# A nanobody interface with an alphaproteobacterial transcriptional regulator

The target was a transcriptional regulator from Alphaproteobacteria.

Target sequence: MFLGEAMDGTDEQPTLREKAYESFTRHLLARDVRPGQFVSQRRLVELTGLTLGAIRELIPRLEAEGLIKTVPQRGLQIAHIDLNLIREAFQLRVFLEKEAVALFTRSASDETVAGLLKQHRDIADAIRNGDGSHELEVHAQAVDWGMHDAFIDALGNTIISNAYRVNSIKMRLISQDRFRIDGHVGPVMVEHLKVLEAIERRSAEDAVNSLVAHINHARDRALRI

Starting nanobody, numbered sequentially: EVQLVESGGGLVQPGRSLTLSCAASGFDISIYTMGWYRQAPGKQRELVAAIYSRWIAYADSVKGRFTISRDNAKNSIYLQMNSLRPEDTALYYCARLEVSSSGKVYAYWGQGTQVTVSS

Modelled complex:
């Protein structure tokens, strides 16, 4: 059973290529570079502290994963957020997360389920009591993504977790672009509570149906339909 | 019983590195926002780094120098501190972040581990 991972990637000794990949994605997620931005290889060396050789070896992987594009005579462009990226990223979520939540419903401890319920209920209560602070929104986003990761990580499959991590980078970029649709934290918590209550009842069918509906609703908001 | 136990502090020279560890018990760290706070003498306790899910946030003063990580199998989080400066001198606390029903973000704290950066 493979655990670990979040930001550091794998439970194997990281190669120079994996360290370079992690450094780039960390800076991207920190908004040190932005979707659609043009950057030179020299700028990436300055930003990451990696050698030029490491940056050059990283580029083919980043292009294959759709995180950058080489534009002749203009340099490297950070991937745009477009409708196709949004549809594809959410489709991957539906496929992986519906199987993951089914297993999570059968296997998660009562303690873990209760902790997720409490966290979501506390945020929902805070919003209902009129809290709209930025701090609450940041925390609510962490709780949101933490639930989905908990489902995926319960599969205990490093290959799936790694594929999901790449997709999560894209989802974070989509979410940052969607900042203009603020005010949906409360409805998201309500949707999550429907999923978690089905898990609490140990109904895998209801948990899957509720989660797929939730993901599709989030997709529609990101597509603005 | 929820417990957070920090370790790895010490006295180091400027420019050197330390790794802090926090072992959690009584709860599953993978579903909570976990963080490191620090309190320098005469100052307020401040958030240094937080990790939630696959998202990490850093205070501006440590960005690029510190790295938070977690190991769910060991139910532990870590803070790798590079290029240490005298102003990083503080008592460092491991924390589990929560939101009260009134919306106030608060932390469940460990006992802390002292980091002193001095020539």
């Amino acid at each position: 059973m493979f655990l670990g991972e979040a930001m550091d990637g794998t439970d194997e000794q990281p190669t120079l290529r994996e360290k370079a990949y992690e450094s780039f994605t960390r800076h991207l997620l920190a908004r040190d570079v932005r979707p659609g931005q043009f950057v030179s290889q020299r700028r990436l060396v300055e930003l990451t502290g990696l050698t030029l050789g490491a940056i050059r070896e990283l580029i083919p992987r980043l292009e294959a994963e759709g995180l950058i594009k080489t534009v002749p005579q203009r340099g490297l462009q950070i991937a745009h957020i477009d409708l196709n990226l949004i549809r594809e990223a959410f489709q991957l979520r539906v496929f992986l997360e519906k199987e993951a939540v089914a297993l999570f419903t059968r296997s998660a401890s009562d303690e873990t389920v209760a902790g997720l319920l409490k966290q979501h209920r506390d945020i929902a209560d805070a919003i209902r009591n009129g809290d709209g602070s930025h701090e609450l929104e940041v925390h609510a986003q962490a709780v949101d993504w933490g639930m989905h990761d908990a489902f995926i990580d319960a599969l205990g499959n490093t290959i799936i977790s790694n594929a999901y991590r790449v997709n999560s980078i894209k989802m974070r970029l989509i979410s940052q672009d969607r900042f203009r649709i603020d005010g949906h934290v409360g409805p998201v918590m309500v949707e999550h509570l429907k999923v978690l209550e089905a898990i609490e009842r140990r109904s895998a069918e209801d948990a899957v149906n509720s989660l797929v509906a939730h993901i599709n609703h989030a997709r529609d908001r990101a597509l603005r339909i | 019983e929820v417990q957070l136990v920090e370790s790895g502090g010490g006295l180091v020279q400027p420019g050197r590195s330390l790794t802090l560890s926090c072992a959690a018990s009584g709860f599953d760290i993978s579903i909570y926002t976990m963080g490191w706070y620090r309190q320098a003498p005469g100052k307020q306790r401040e958030l240094v780094a937080a990790i939630y899910s696959r998202w990490i946030a850093y205070a501006d003063s440590v960005k690029g120098r510190f790295t938070i990580s977690r190991d769910n199998a060991k139910n532990s989080i870590y803070l790798q501190m590079n290029s240490l400066r005298p102003e990083d001198t503080a008592l460092y606390y491991c924390a589990r972040l929560e939101v009260s029903s009134s919306g106030k973000v608060y932390a469940y704290w460990g006992q802390g581990t002292q980091v002193t950066v001095s020539s």

All structures and binding changes described here were computed predictions, not experimental observations.

## CDR2 and CDR3 against the target helices

The first step applied Trp55→Phe + Gly103→Lys, in CDR2 and CDR3 respectively, to a nanobody with no reliable placement on the target. The pair greatly strengthened the predicted interaction and was carried forward as the current lead. Phe55 lay against target Gln141, Ala142 and Trp145, while Lys103 met target Asn129 and formed a salt bridge with Asp125. A better-fitting ring, charge pairing or both may have helped.

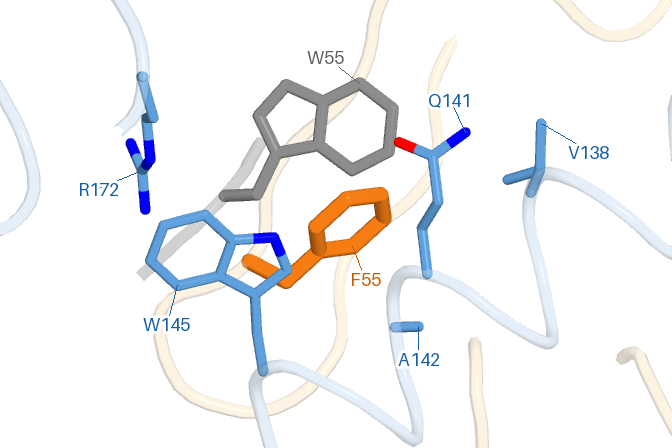
Trp55→Phe near target Gln141, Ala142 and Trp145, with the old side chain gray, the new one orange and target residues blue. Dashes in these pictures mark polar contacts in a single prediction; the discussion ignores those that don't recur across predictions.

Ile31→Leu + Tyr52→Gly altered a CDR1 residue that grazed target Gln119 and a CDR2 tyrosine that hydrogen-bonded to it while covering Ala142, Val143 and Gly146. In this variant, predicted recognition was far poorer. No dependable pose emerged, plausibly because glycine could not fill the space above those small helical residues.

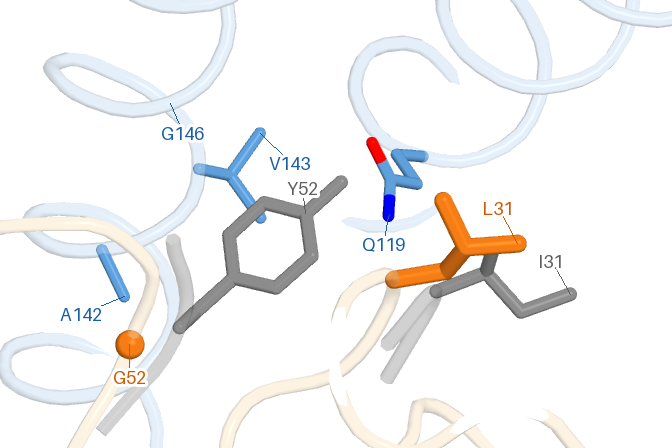
Ile31→Leu + Tyr52→Gly beside target Gln119, Ala142, Val143 and Gly146.

In Lys104→Arg + Ala107→Arg, the CDR3 lysine had only brushed target Asn129 and Asp131, and the alanine had no lasting contact. The prediction amounted to a large setback. Arg104 still skimmed Asp131 and Arg107 gained a salt bridge with target Glu135, so the contacts did not explain the loss.

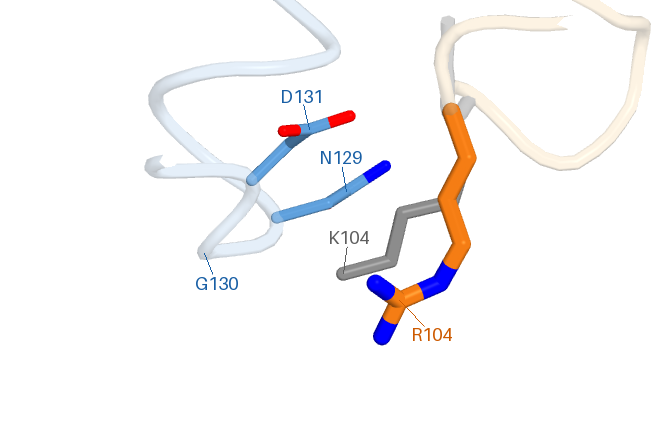
Lys104→Arg beside target Asn129, Gly130 and Asp131.

## Val99 and its CDR3 neighbors

Val99→Ile + Lys103→Gly changed the valine resting on target Asp122 and Ala126 and the lysine paired with Asp125. The model suggested much lower affinity than the current lead's, with no settled pose. Loss of the lysine's contacts or crowding by isoleucine could have been responsible.

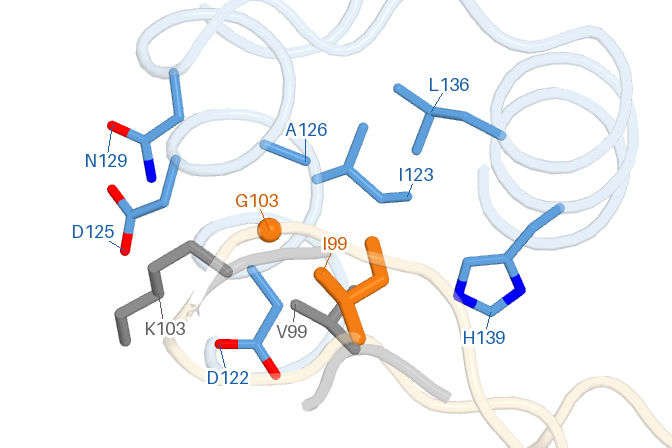
Val99→Ile + Lys103→Gly near target Asp122, Asp125, Ala126 and Asn129.

Val99→Tyr + Val105→Asp replaced the same valine and another that lay against target Glu135 and Leu136, its backbone hydrogen-bonded to Asp131. These changes sharply weakened the predicted interaction. Tyr99 bonded to Asp131, but Asp105 disengaged, and the shifted binder lost hydrogen bonds to target Gln119 and Arg26. A carboxylate probably suited this acidic, partly nonpolar patch poorly.

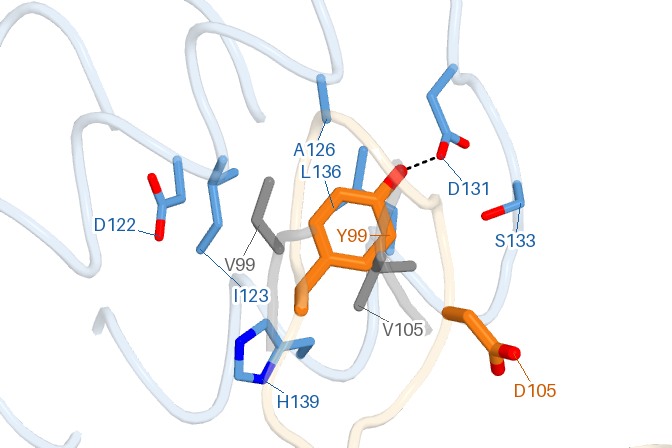
Val99→Tyr + Val105→Asp near target Ala126, Asp131 and Leu136.

## CDR2 packing and its CDR3 partners

Phe55→Ser + Lys103→Tyr exchanged the ring on target Gln141, Ala142 and Trp145 and the lysine beside Asp125 and Asn129. Modelled recognition was much poorer, and the binder could not be reliably placed. Serine offered little packing surface and tyrosine no positive charge, either of which may have mattered.

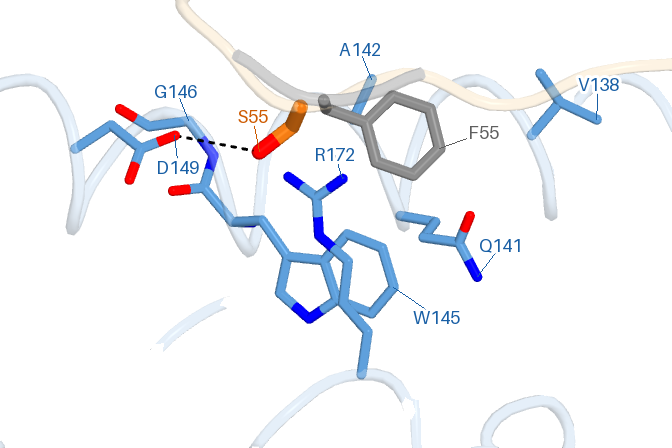
Phe55→Ser near target Gln141, Ala142 and Trp145.

Tyr52→Gly + Val105→Leu removed the ring over target Ala142, Val143 and Gly146 and lengthened the side chain on Glu135 and Leu136. The computed result was a major setback. Gly52 held no contact, Leu105 reached target His139, and the pose slid, bringing CDR1 against target Glu111, Thr112 and Gly115. The tyrosine had probably helped hold the binder in register.

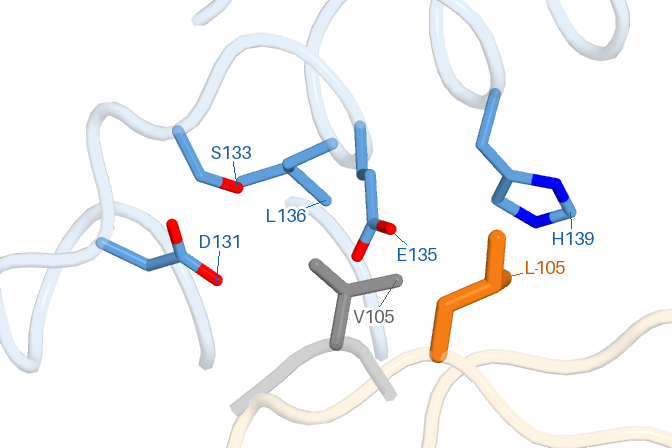
Val105→Leu near target Glu135, Leu136 and His139.

Ala50→His + Val99→Leu enlarged a CDR2 residue just within reach of target Val138 and the valine on Asp122 and Ala126. The model put affinity far below the current lead's and found no convincing pose. Either site may have lacked room.

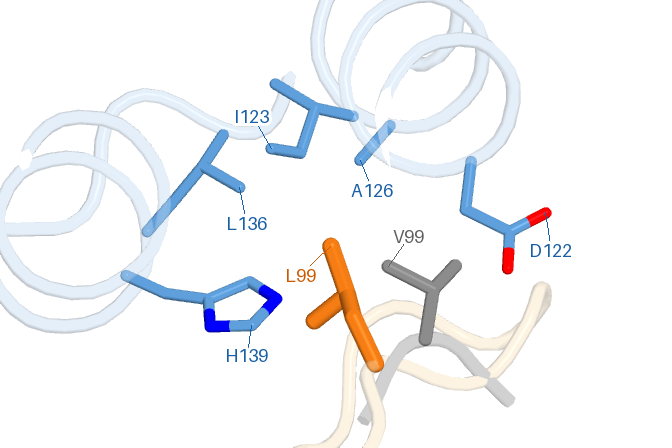
Val99→Leu near target Asp122, Ile123 and Ala126.

Phe55→Leu + Lys104→Arg replaced the ring against target Trp145 and the lysine skirting Asn129 and Asp131. Their effect was a much weaker predicted interaction, without a clear binding geometry. Leucine, though hydrophobic, may have been a poor substitute for a flat aromatic face.

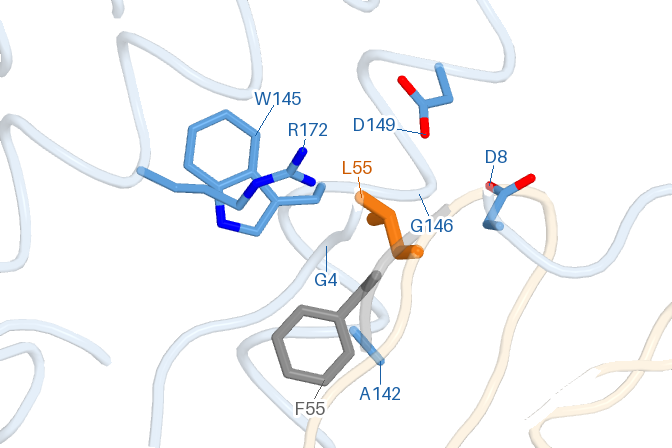
Phe55→Leu near target Ala142, Trp145 and Asp149.

## Around target Asp131, Glu135 and the adjoining helix

Lys104→Ala + Val105→Ala trimmed that loosely engaged lysine and the valine on target Glu135 and Leu136. Predicted recognition of the target was far poorer. Ala104 took over the Leu136 contact and the backbone bond to target Asp131, Ala105 came free, and Lys103 left target Asp125 and Asn129. The loop seemed to have slipped, perhaps for want of a larger anchor at position 105.

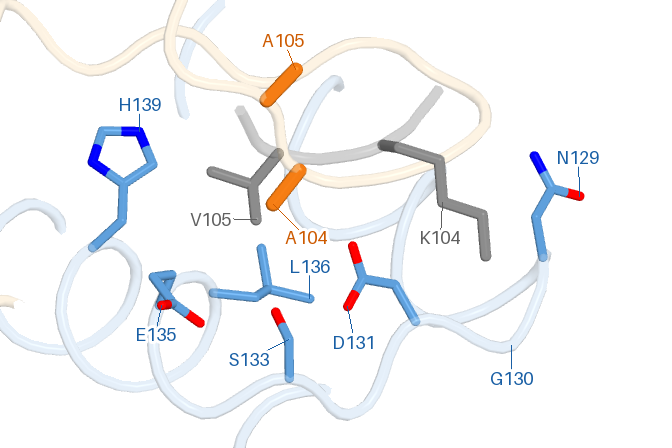
Lys104→Ala + Val105→Ala near target Asp131, Glu135 and Leu136.

Phe55→Leu + Leu97→Pro altered the ring beside target Trp145 and a CDR3 leucine in glancing contact with target Glu135 and His139. In sum, the pair was a large predicted setback. No trustworthy pose remained, and backbone strain from proline may have compounded the loss of the ring.

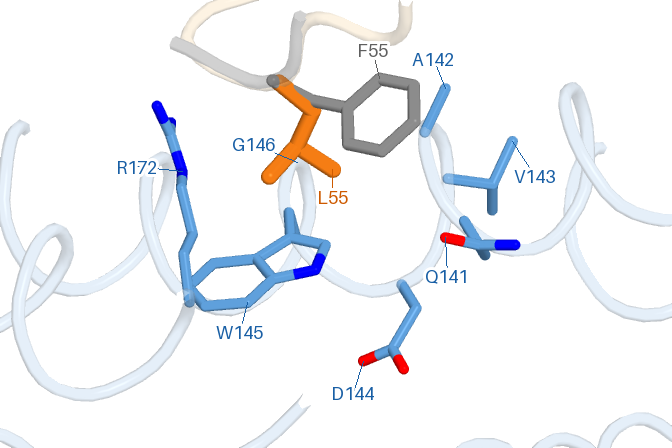
Phe55→Leu, laid onto the earlier design's pose, near target Gln141, Ala142 and Trp145.

Tyr52→Gly + Lys104→Arg changed the tyrosine bonded to target Gln119 and the lysine near Asp131. The model suggested that affinity fell steeply. The binder adopted a different pose in which neither new residue held a contact, again consistent with Tyr52 helping to set its orientation.

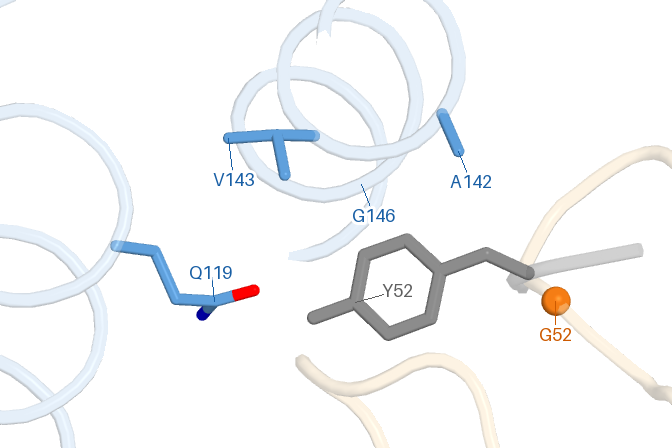
Tyr52→Gly near target Gln119, Ala142, Val143 and Gly146.

Ser53→Gly + Val105→Leu removed a CDR2 serine hydrogen-bonded to target Asp149 and extended the valine on Glu135 and Leu136. This pair strengthened the predicted interaction, and the variant became the current lead. Leu105 kept the valine's contacts, including the backbone bond to target Asp131, and added His139, while framework Leu47 met Glu135. Gly53 made no lasting contact, and binder Arg54 lost its backbone bond to Asp149. Fuller packing or a more flexible CDR2 may have outweighed those losses. The earlier setback involving Leu105 therefore probably reflected its partner, Tyr52→Gly.

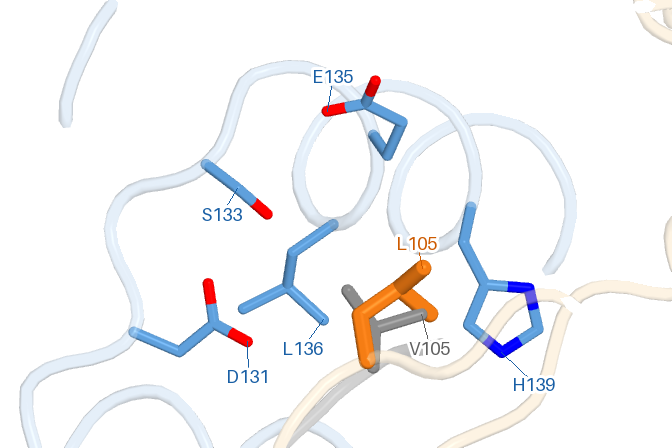
Val105→Leu beside target Asp131, Glu135, Leu136 and His139.

Lys104→Arg + Ala107→Arg was then applied to this lead, where the lysine grazed target Asp131 and the alanine had no steady partner. Predicted recognition was essentially intact, and the changes were not carried forward. Arg104 stayed peripheral, Arg107 again paired with target Glu135, and binder Thr33 gained packing against target His139. The salt bridge brought no evident net benefit, and the contacts did not clearly explain why this background tolerated the pair.

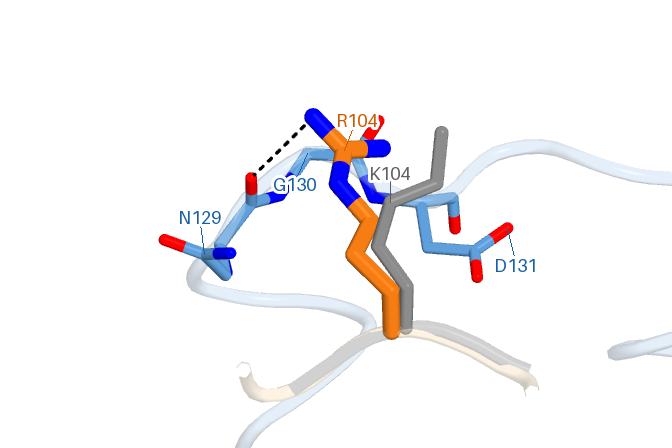
Lys104→Arg near target Asn129, Gly130 and Asp131.

## The aromatic and basic side chains

Tyr52→Trp + Lys103→Gln replaced the tyrosine bonded to target Gln119 and the lysine that still lay against Asp125 and Asn129, now without its salt bridge. The computed outcome was a large setback. Trp52 covered the same helical patch but lacked the hydrogen bond, Gln103 bonded to Asn129, and the pose shifted. The bulkier ring, missing hydroxyl or lost charge may have outweighed contacts gained elsewhere.

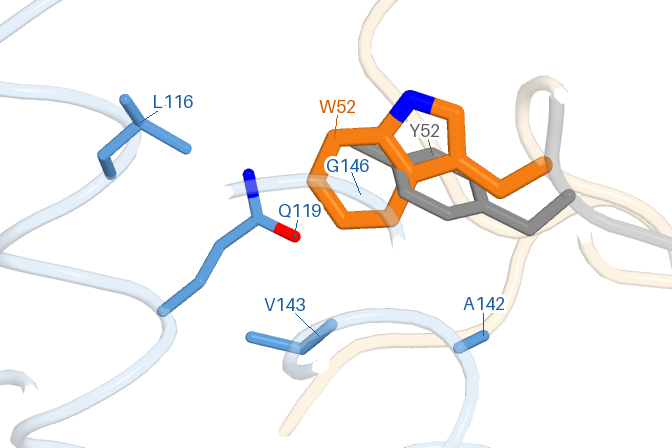
Tyr52→Trp near target Gln119, Ala142, Val143 and Gly146.

Arg54→Tyr + Phe55→Met exchanged an arginine salt-bridged to target Asp149 and Asp153 and the ring against Val138, Gln141, Ala142 and Trp145. The model indicated far lower affinity and gave no definite pose. Tyrosine could not complement the acidic pair, and flexible methionine may have packed less well than phenylalanine.

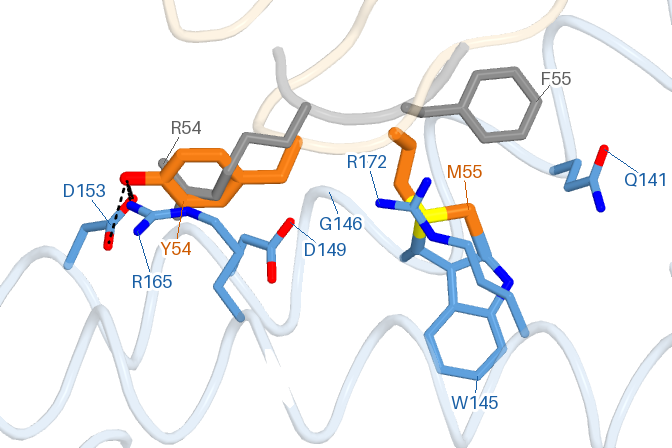
Arg54→Tyr + Phe55→Met near target Trp145, Asp149 and Asp153.

## The whole interface

The best design carried Ser53→Gly + Trp55→Phe + Gly103→Lys + Val105→Leu. It had a confidently modelled interface and was predicted to bind far better than the starting nanobody.

Final sequence: EVQLVESGGGLVQPGRSLTLSCAASGFDISIYTMGWYRQAPGKQRELVAAIYGRFIAYADSVKGRFTISRDNAKNSIYLQMNSLRPEDTALYYCARLEVSSSKKLYAYWGQGTQVTVSS

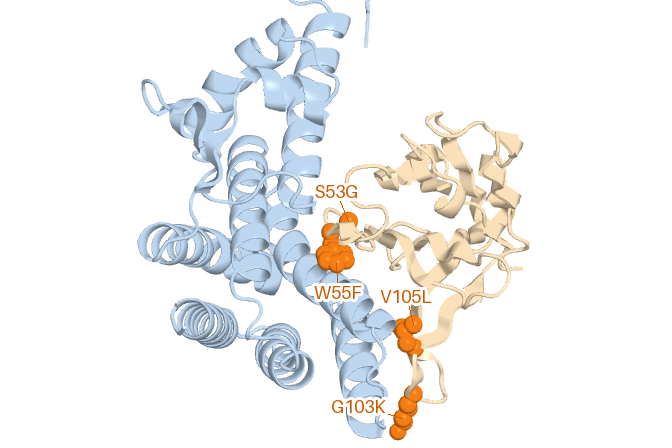
The final complex, with the target pale blue, the binder pale orange and side chains differing from the start as orange spheres.

In CDR2, the predictions favored a hydrogen-bonding aromatic, Tyr52, at target Gln119, a cation, Arg54, at Asp149 and Asp153, and a compact ring, Phe55, against Trp145. In CDR3, they favored small, nonpolar Val99 against target Ala126, long, basic Lys103 beside Asp125, and aliphatic Leu105 against Leu136 and His139, the last accompanied by Gly53 in CDR2. Binder Thr33, Ile56 and Thr67 added hydrogen bonds to target His139, Arg172 and Arg26 respectively, while framework Tyr37 and Leu47 rested on target Glu135.

The predictions disfavored variants that replaced the ring at 52 or Phe55, enlarged Val99, removed the charge at 54 or 103, or made position 105 tiny or acidic. Because the changes came in pairs, each single-position preference remained an inference. Overall, the model favored close packing in an undisturbed pose over simply adding polar contacts.